# Fitting a nanobody to a periplasmic heavy metal sensor

The target, from a bacterial periplasmic heavy metal sensor: MEDGAGSFGVRRPLRFMAHRLELREEQVAELAAILDEMKTERAQAAVDHRRSVGVFADALAGEAFDEKAALEAAASRVKSAERLRDAVVRTLKRTHALLDADQRKQLAYLLRSGQLTI

The starting nanobody: EVQLQASGGGLVQAGGSLRLSCAASGSIFDLYTMAWYRQSPGKERELVAKSSILGTSYADSVKGRFTISNDAAKNTVDLQMNSLKPEDTAVYYCNAADPVFSIPDDPDDSVWGQGTQVTVSS

Structure prediction before any mutation:
């Protein structure tokens, strides 16, 4: 019935949660959007990390170590990590708001039992 | 794409220590939830320790004895196991998953390394 043809990497957790939490169709659509946005944030963090590797490599390649560039790249990596942490917490907050009390209890159980991880 | 290889298992006397390492290909730190699981014969695989952008956590049975950490020089996620007990005997597996709402039992939703045997004798 529902195709679940959303973005790659979201389909399996979405279908698992929809079943185990007994989500309504409207909730499934909202959760799909929440998970897609989280996936986008992780992809951006991966890009930021790859870019910083290039800056560190350039800082090391010359006769003199480019300390200013290295410090700026390191600071950028810290900001990227903080942004990713905030995105994870925001995903949890939006999921909590989406669910009713019984669904929240079931989600908490899945997390404590390790059947679903964060 | 990431690949994982666990190593460091072996035979040790009760009270001893071992350090397991999970070597990773590619950048994984902060981008994934990294975890160590273990499985004893006839039992289900259980979470031992995990590390993510949110911090670390441990199973109650290993708190105070085991420490998960990243080793940037070796690009590994390590599990330091102290004060080992016979009940810690198991095959240990490392795992990498998305940082929120991953399903460890689904092989298409996370990445598993090959296991490494830890045997603790009395």
């Amino acid at each position: 019935m529902e195709d679940g043809a959303g973005s790659f990497g979201v389909r399996r957790p979405l279908r698992f949660m929809a079943h185990r939490l007994e989500l309504r169709e409207e909730q499934v659509a909202e959760l799909a959007a929440i998970l897609d946005e989280m996936k986008t944030e992780r992809a951006q963090a991966a890009v930021d990390h790859r870019r910083s590797v290039g800056v560190f490599a350039d800082a090391l390649a010359g006769e003199a170590f480019d300390e200013k560039a290295a410090l700026e790249a390191a600071a950028s990596r810290v900001k990227s990590a903080e942004r990713l942490r905030d995105a994870v917490v925001r995903t949890l907050k939006r999921t909590h708001a989406l669910l009713d009390a019984d669904q929240r209890k079931q989600l908490a159980y899945l997390l404590r039992s390790g059947q679903l991880t964060i | 794409e990431v690949q994982l290889q666990a190593s460091g298992g072996g035979l040790v006397q009760a009270g001893g220590s071992l350090r397991l390492s999970c070597a990773a290909s590619g950048s994984i730190f902060d981008l994934y939830t990294m975890a160590w699981y273990r499985q004893s014969p006839g039992k289900e695989r259980e979470l031992v320790a995990k590390s993510s952008i949110l911090g670390t956590s441990y199973a109650d049975s290993v708190k105070g004895r085991f420490t998960i950490s990243n080793d940037a020089a070796k690009n590994t996620v390590d599990l330091q196991m102290n004060s080992l007990k016979p009940e810690d005997t198991a095959v240990y597996y490392c795992n990498a998953a998305d940082p929120v709402f991953s399903i460890p039992d689904d092989p298409d939703d996370s990445v598993w390394g090959q296991g490494t045997q830890v045997t603790v004798s009395s």

The site combines target helices with a C-terminal loop. Initially, the binder's CDR3 sets Phe101 among nonpolar target side chains, hydrogen-bonds to Thr117 and forms salt bridges with Arg12 and Arg42. CDR1 lies near the target's Ala45, and CDR2 near its Val88.

Both chains are numbered sequentially, without an antibody scheme. All structures and outcomes here are computed, not measured in the lab. Each round makes substitutions in the current lead, the best binder design so far.

## Round 1

Is the binder predicted to bind better with Asp98Leu and Val100Ser? Yes, better. In CDR3, Leu98 trades a salt bridge with the target's Arg42 for packing against it, while the smaller Ser100 still touches the target's Met38. The framework's Tyr37 gains a hydrogen bond to the backbone of target Gly114. Arginine's long side chain can suit a nonpolar neighbour, though neither substitution can be credited alone. Both carry forward.

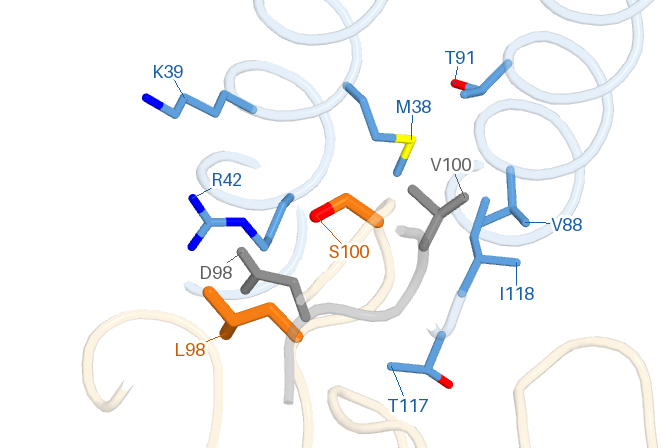
Asp98Leu and Val100Ser near target Met38 and Arg42, with old side chains gray, new ones orange and target residues blue. Only one of the repeated predictions is pictured each time, with dashes for its possible hydrogen bonds; the description keeps to bonds found in a majority of the models.

## Round 2

Could you say whether Leu98Trp and Pro99Ile are likely to hurt the interaction? No, it probably stays the same. Trp98 rests on the target's Arg42 as leucine does. Ile99 keeps target Leu84 and exchanges Arg42 for Val88. The added bulk seems merely to redistribute packing, and the current lead stays.

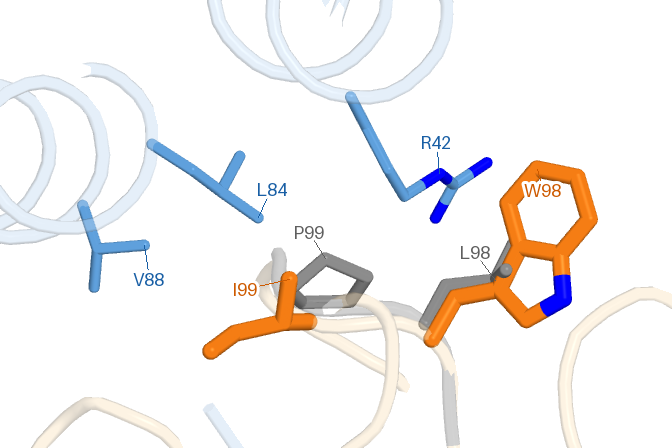
Leu98Trp and Pro99Ile with target Arg42, Leu84 and Val88.

## Round 3

With Asp30Gly and Ile103Leu, would you expect a stronger or weaker binder? Stronger, the model predicts. CDR1's position 30 only grazes the target either way, and CDR3's Leu103 covers the same target residues as isoleucine: Arg12, Pro13 and Phe16. The binder's Ser102 gains a hydrogen bond to target Arg42. Glycine's flexibility or leucine's different branching may help the loops settle. Both substitutions are kept.

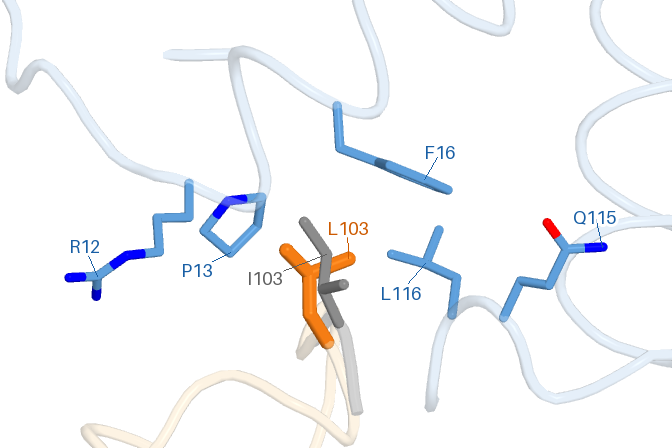
Ile103Leu beside target Arg12, Pro13 and Phe16.

## Round 4

With Ser27His and Ser100Asn, is predicted binding tightened or loosened? Seemingly neither. CDR1's His27 gives up a hydrogen bond to target Arg77 and leans on His49. Asn100 hydrogen-bonds to the backbone of target Leu35, but the binder's Leu31 slips off target Ala45 and His49. Gains and losses may cancel, and neither substitution is kept.

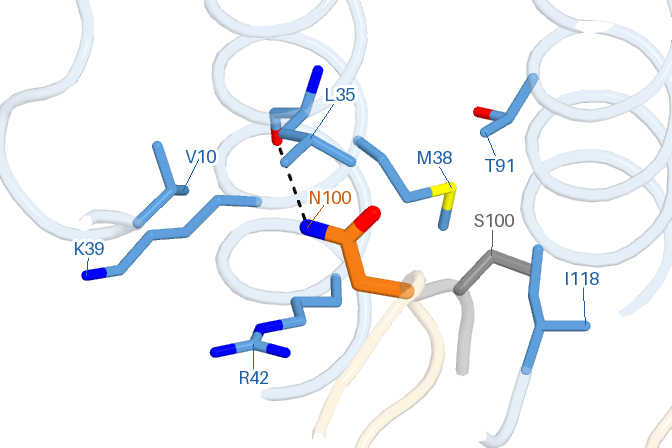
Ser100Asn near target Leu35 and Met38.

## Round 5

Does the model favor binding with Leu54Trp and Pro99Ile? No, it predicts worse binding. CDR2's Trp54 extends from target Val88 to Arg85 and Ile118, while Ile99 stops packing on Arg42 and Val88. The binder's Tyr37 also loses its packing on target Gly114. Pro99Ile is tolerated in round 2, so Trp54 or the pairing is suspect. The current lead stands.

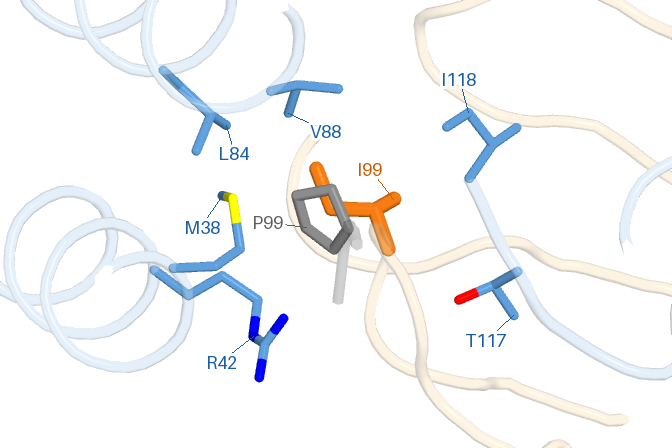
Pro99Ile among target Arg42, Leu84 and Val88.

## Round 6

Are Phe101Tyr and Pro104Trp likely to hurt the interaction? Yes, likely a great deal. No reliable pose emerges. In the current lead, Phe101 nestles among target Met17, Leu35, Leu92, Leu107 and Leu111, where a hydroxyl could lack a partner. Replacing Pro104, which touches target Gln115, might also unsettle CDR3. Both substitutions are dropped.

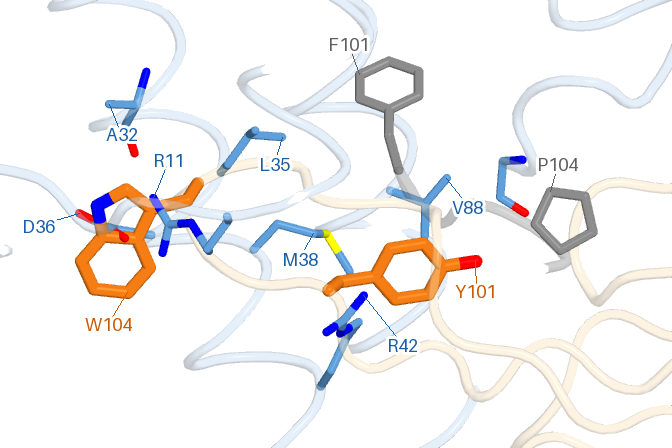
Phe101Tyr and Pro104Trp laid onto the current lead's pose, with target Leu35, Met38 and Val88.

## Round 7

Would Gly30Lys and Asp106Asn make a stronger or weaker binder? Much weaker, by prediction, and the model cannot place it with confidence. Asn106 lacks the charge behind Asp106's salt bridge to target Arg12, while Lys30 adds positive charge near an arginine-rich surface. Either could be responsible, and neither is kept.

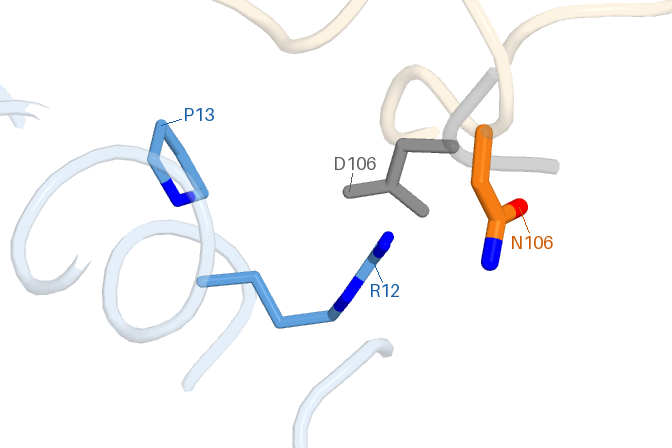
Asp106Asn beside target Arg12 and Pro13.

## Round 8

Do Ser27Gly and Ser52Gly tighten or loosen modelled binding? Neither, apparently. Ser27's hydrogen bond to target Arg77 disappears, as does the faint contact between CDR2's Ser52 and target Ile118. Neither glycine holds a steady contact, suggesting that these serines contribute little. The current lead is unchanged.

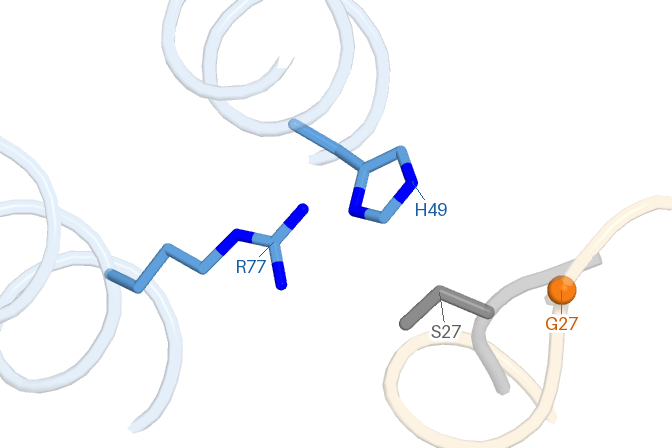
Ser27Gly with target His49 and Arg77.

## Round 9

Is the binder expected to bind better with Ile53Leu and Pro99Leu? Yes, better. CDR2's Leu53 keeps target Arg85 and exchanges Ala81 and Val88 for Leu84. Leu99 packs on Leu84 and Val88 but leaves Arg42, which now hydrogen-bonds to the backbone of the binder's Leu31. Together the leucines plausibly fit this nonpolar stretch of helix more snugly. Both join the current lead.

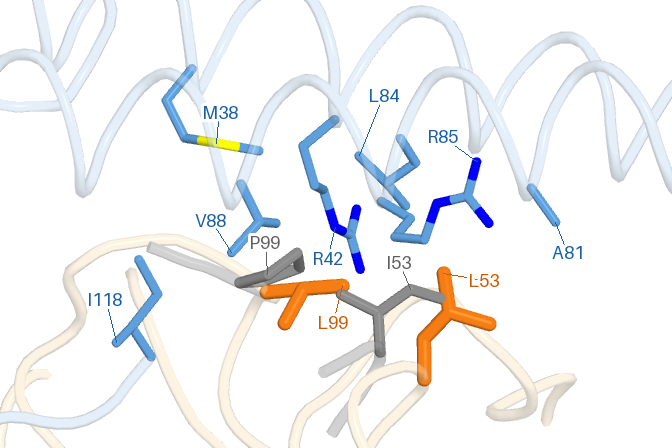
Ile53Leu and Pro99Leu around target Leu84, Arg85 and Val88.

## Round 10

Would you expect Leu53Phe and Ser100Phe to hurt the interaction? Yes, the predicted harm is large. Phe53 keeps leucine's partners. Phe100 leaves target Lys39 and reaches Ile34, Leu35, Met38, Thr91 and Leu92, while the binder's Phe101 loses target Thr91 and Ile118. The new ring may compete with its neighbour for room. The pair is discarded.

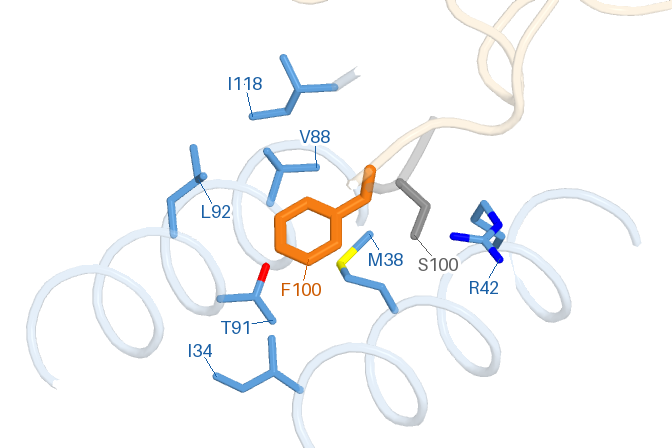
Ser100Phe among target Ile34, Met38, Thr91 and Leu92.

## Round 11

If Phe101Tyr and Asp106Gln were made, would the binder be stronger or weaker? Far weaker, the model suggests, with no dependable pose. A hydroxyl again threatens Phe101's nonpolar pocket, and neutral glutamine cannot form a salt bridge with target Arg12. This echoes rounds 6 and 7 without separating the causes. Neither substitution stays.

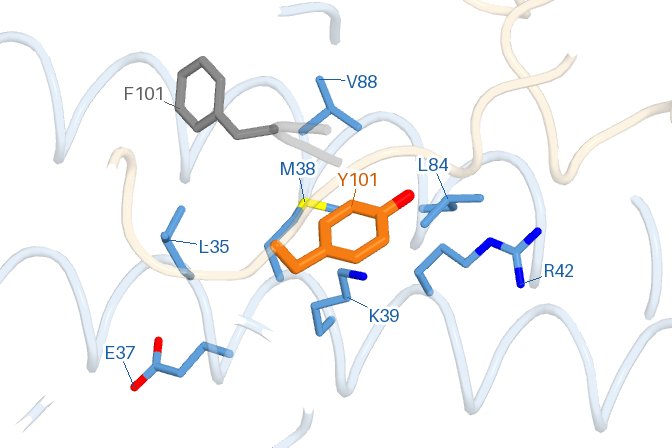
Phe101Tyr laid onto the current lead's pose, near target Leu35, Met38 and Val88.

## Round 12

With Leu31Phe and Pro104Thr, does predicted binding tighten or loosen? It loosens sharply, leaving the pose uncertain. Leu31 fits against target Ala45, Ala46 and His49, where a rigid ring may be too large. Pro104 only brushes the target's C-terminal loop, so any cost there probably involves CDR3's shape. The current lead remains.

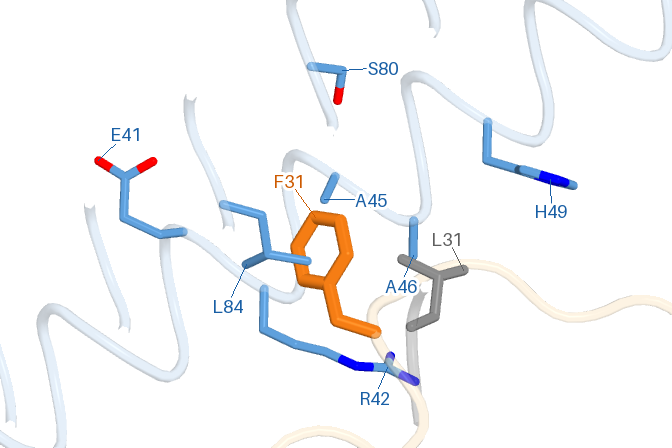
Leu31Phe laid onto the current lead's pose, beside target Ala45, Ala46 and His49.

## Round 13

Is predicted binding better with Leu31Ser and Leu98Pro? No, far worse. Ser31 keeps the backbone hydrogen bond to target Arg42 but loses Ala45, Ala46 and His49. Pro98 retains Arg42 and adds target Phe8, while the framework's Tyr37 and Leu47 leave target Gly114. Lost nonpolar packing and a constrained CDR3 could both matter. Neither is kept.

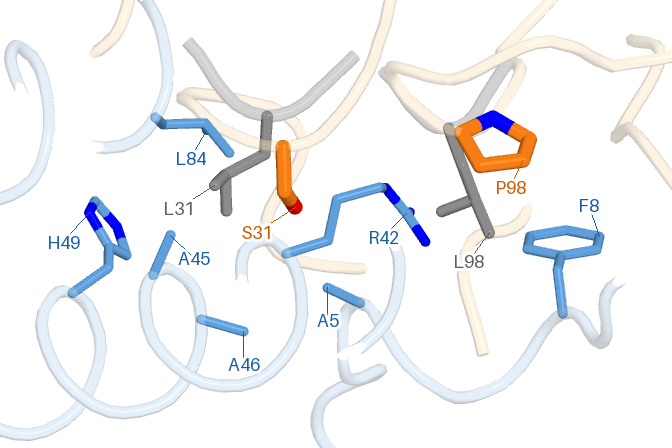
Leu31Ser and Leu98Pro with target Phe8, Arg42, Ala45 and His49.

## Round 14

Can you tell whether Gly30Asp and Leu98Trp are likely to hurt? Yes, they likely do. Asp30 hardly reaches the target and Trp98 still packs on its Arg42, but the binder's Ser100 and Asp109 both lose target Lys39. With rounds 2 and 3, this hints that glycine helps at position 30, though its contacts do not explain why. The current lead holds.

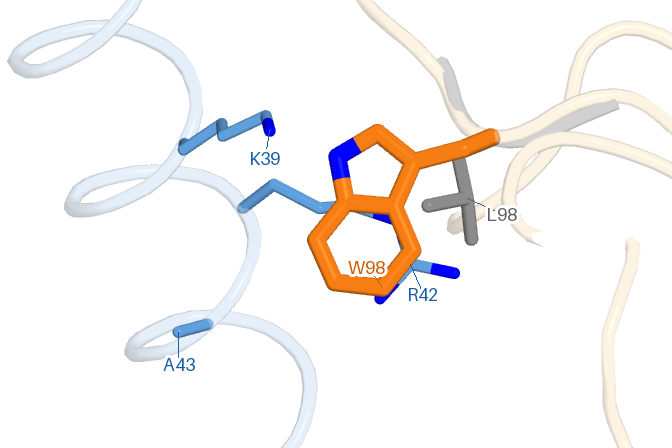
Leu98Trp near target Lys39 and Arg42.

## Round 15

Would you call the binder stronger or weaker with Phe101Thr and Asp109Val? Much weaker in the model, which finds no convincing pose. Small, polar threonine probably leaves Phe101's pocket underfilled, and valine removes CDR3's salt bridge to target Lys39. Both substitutions are set aside.

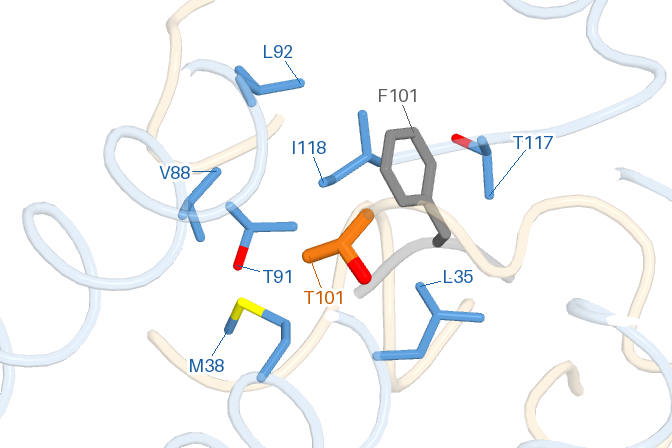
Phe101Thr laid onto the current lead's pose, with target Leu35, Thr91 and Leu92.

## Round 16

Is modelled binding tightened or loosened by Ser102Arg and Leu103Phe? Greatly loosened, by the look of it, with no trustworthy pose. Ser102 pairs backbone to backbone with target Thr117, and Leu103 rests on target Arg12, Pro13 and Phe16. Larger side chains may crowd this junction, and arginine brings charge near Arg12. Neither carries forward.

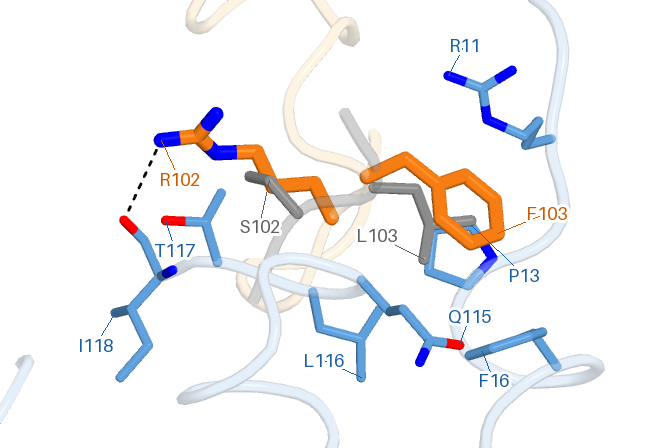
Ser102Arg and Leu103Phe with target Pro13, Phe16 and Thr117.

## Round 17

Should the binder bind better with Leu103Ala and Asp108Tyr? No, the prediction is far worse. Ala103 loses target Arg12, Pro13 and Phe16, merely skimming Gln115 and Leu116. Tyr108 forfeits the salt bridge to Arg12 and finds no stable partner. Both nonpolar and charged support around Arg12 thus appear weakened. The current lead stays.

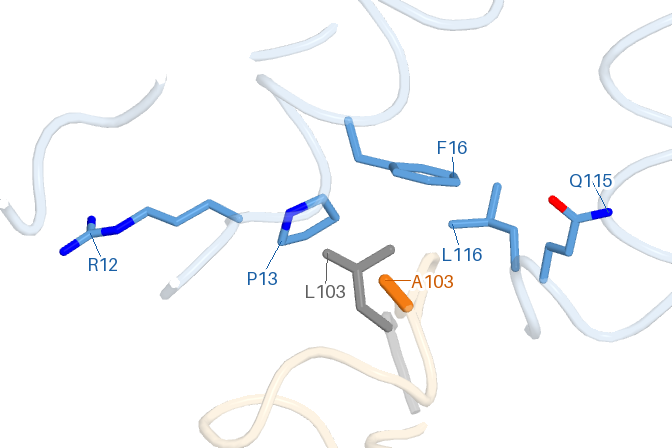
Leu103Ala near target Arg12, Phe16, Gln115 and Leu116.

## Round 18

Might Tyr32Leu and Pro104Ala hurt the interaction? Yes, probably severely, and no pose is credible. CDR1's Tyr32 only lightly touches target Arg42, and Pro104 just skirts the C-terminal loop, so contacts do not explain the result. Either residue may support its own loop's shape. Neither substitution is adopted.

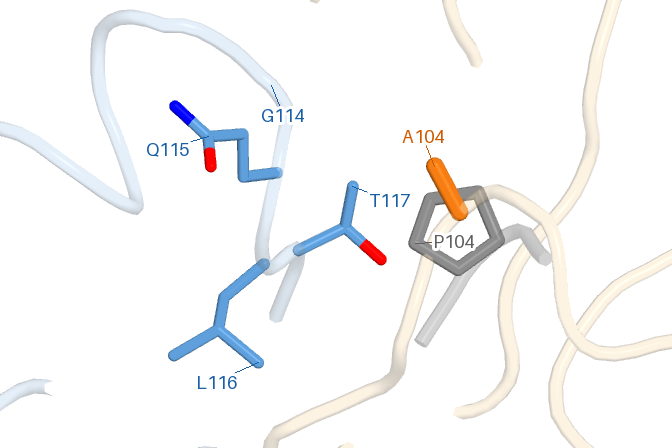
Pro104Ala beside target Gly114, Gln115, Leu116 and Thr117.

## Round 19

Would Leu31Ser and Ser100Ile give a stronger or weaker binder? A far weaker one is predicted. Ser31 again loses target Ala45, Ala46 and His49. Ile100 moves from target Lys39 to Met38, Val88, Thr91 and Leu92, while the binder's Phe101 loses target Ile118. Isoleucine may intrude as in round 10, but Leu31Ser could account for the drop. Neither is kept.

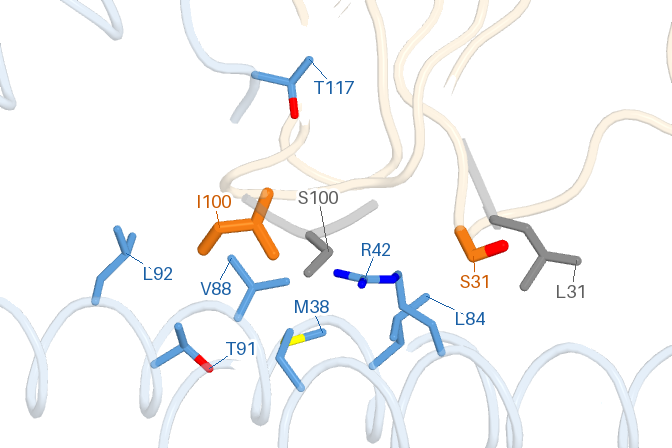
Leu31Ser and Ser100Ile with target Met38, Arg42, Val88 and Leu92.

## What this target wants

The best design overall comes from round 9: EVQLQASGGGLVQAGGSLRLSCAASGSIFGLYTMAWYRQSPGKERELVAKSSLLGTSYADSVKGRFTISNDAAKNTVDLQMNSLKPEDTAVYYCNAALLSFSLPDDPDDSVWGQGTQVTVSS

It carries Asp30Gly, Ile53Leu, Asp98Leu, Pro99Leu, Val100Ser and Ile103Leu. It is predicted to bind far better than the start, with a confidently modelled interface.

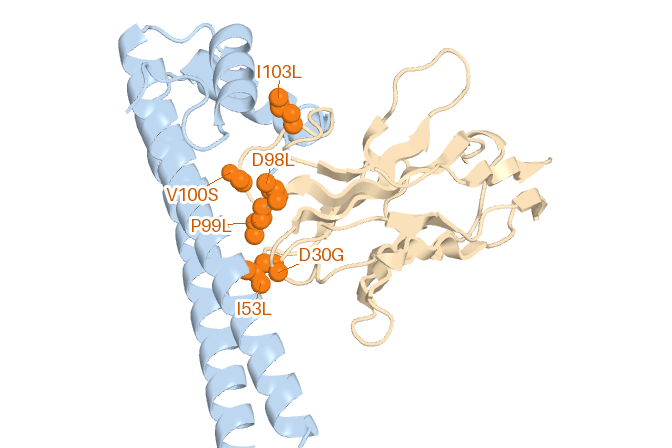
The final complex, with the target pale blue, the binder pale orange and side chains that differ from the start as orange spheres.

Because substitutions come in pairs, preferences at single positions are inferences. The predictions favor Phe101 in the target's nonpolar pocket, with Ser102 pairing along the backbone of target Thr117. Around this core they favor medium-sized nonpolar side chains: Leu31 on target Ala45, Ala46 and His49; Leu53, Leu54 and Leu99 along target Leu84, Arg85 and Val88; Leu98 on target Arg42; and Leu103 on target Pro13 and Phe16.

They also favor aspartates at binder positions 106 and 108 facing target Arg12, and at 109 facing target Lys39. Position 100 seems suited to a small polar residue, position 30 to glycine and position 104 to proline, while positions 27 and 52 appear tolerant.

The predictions argue against polar replacements for Phe101, large nonpolar side chains at 100, marked size changes at 31 or 103, and neutralizing those aspartates. They also caution against assuming that a lightly touching residue, such as Tyr32 or Pro104, is free to change.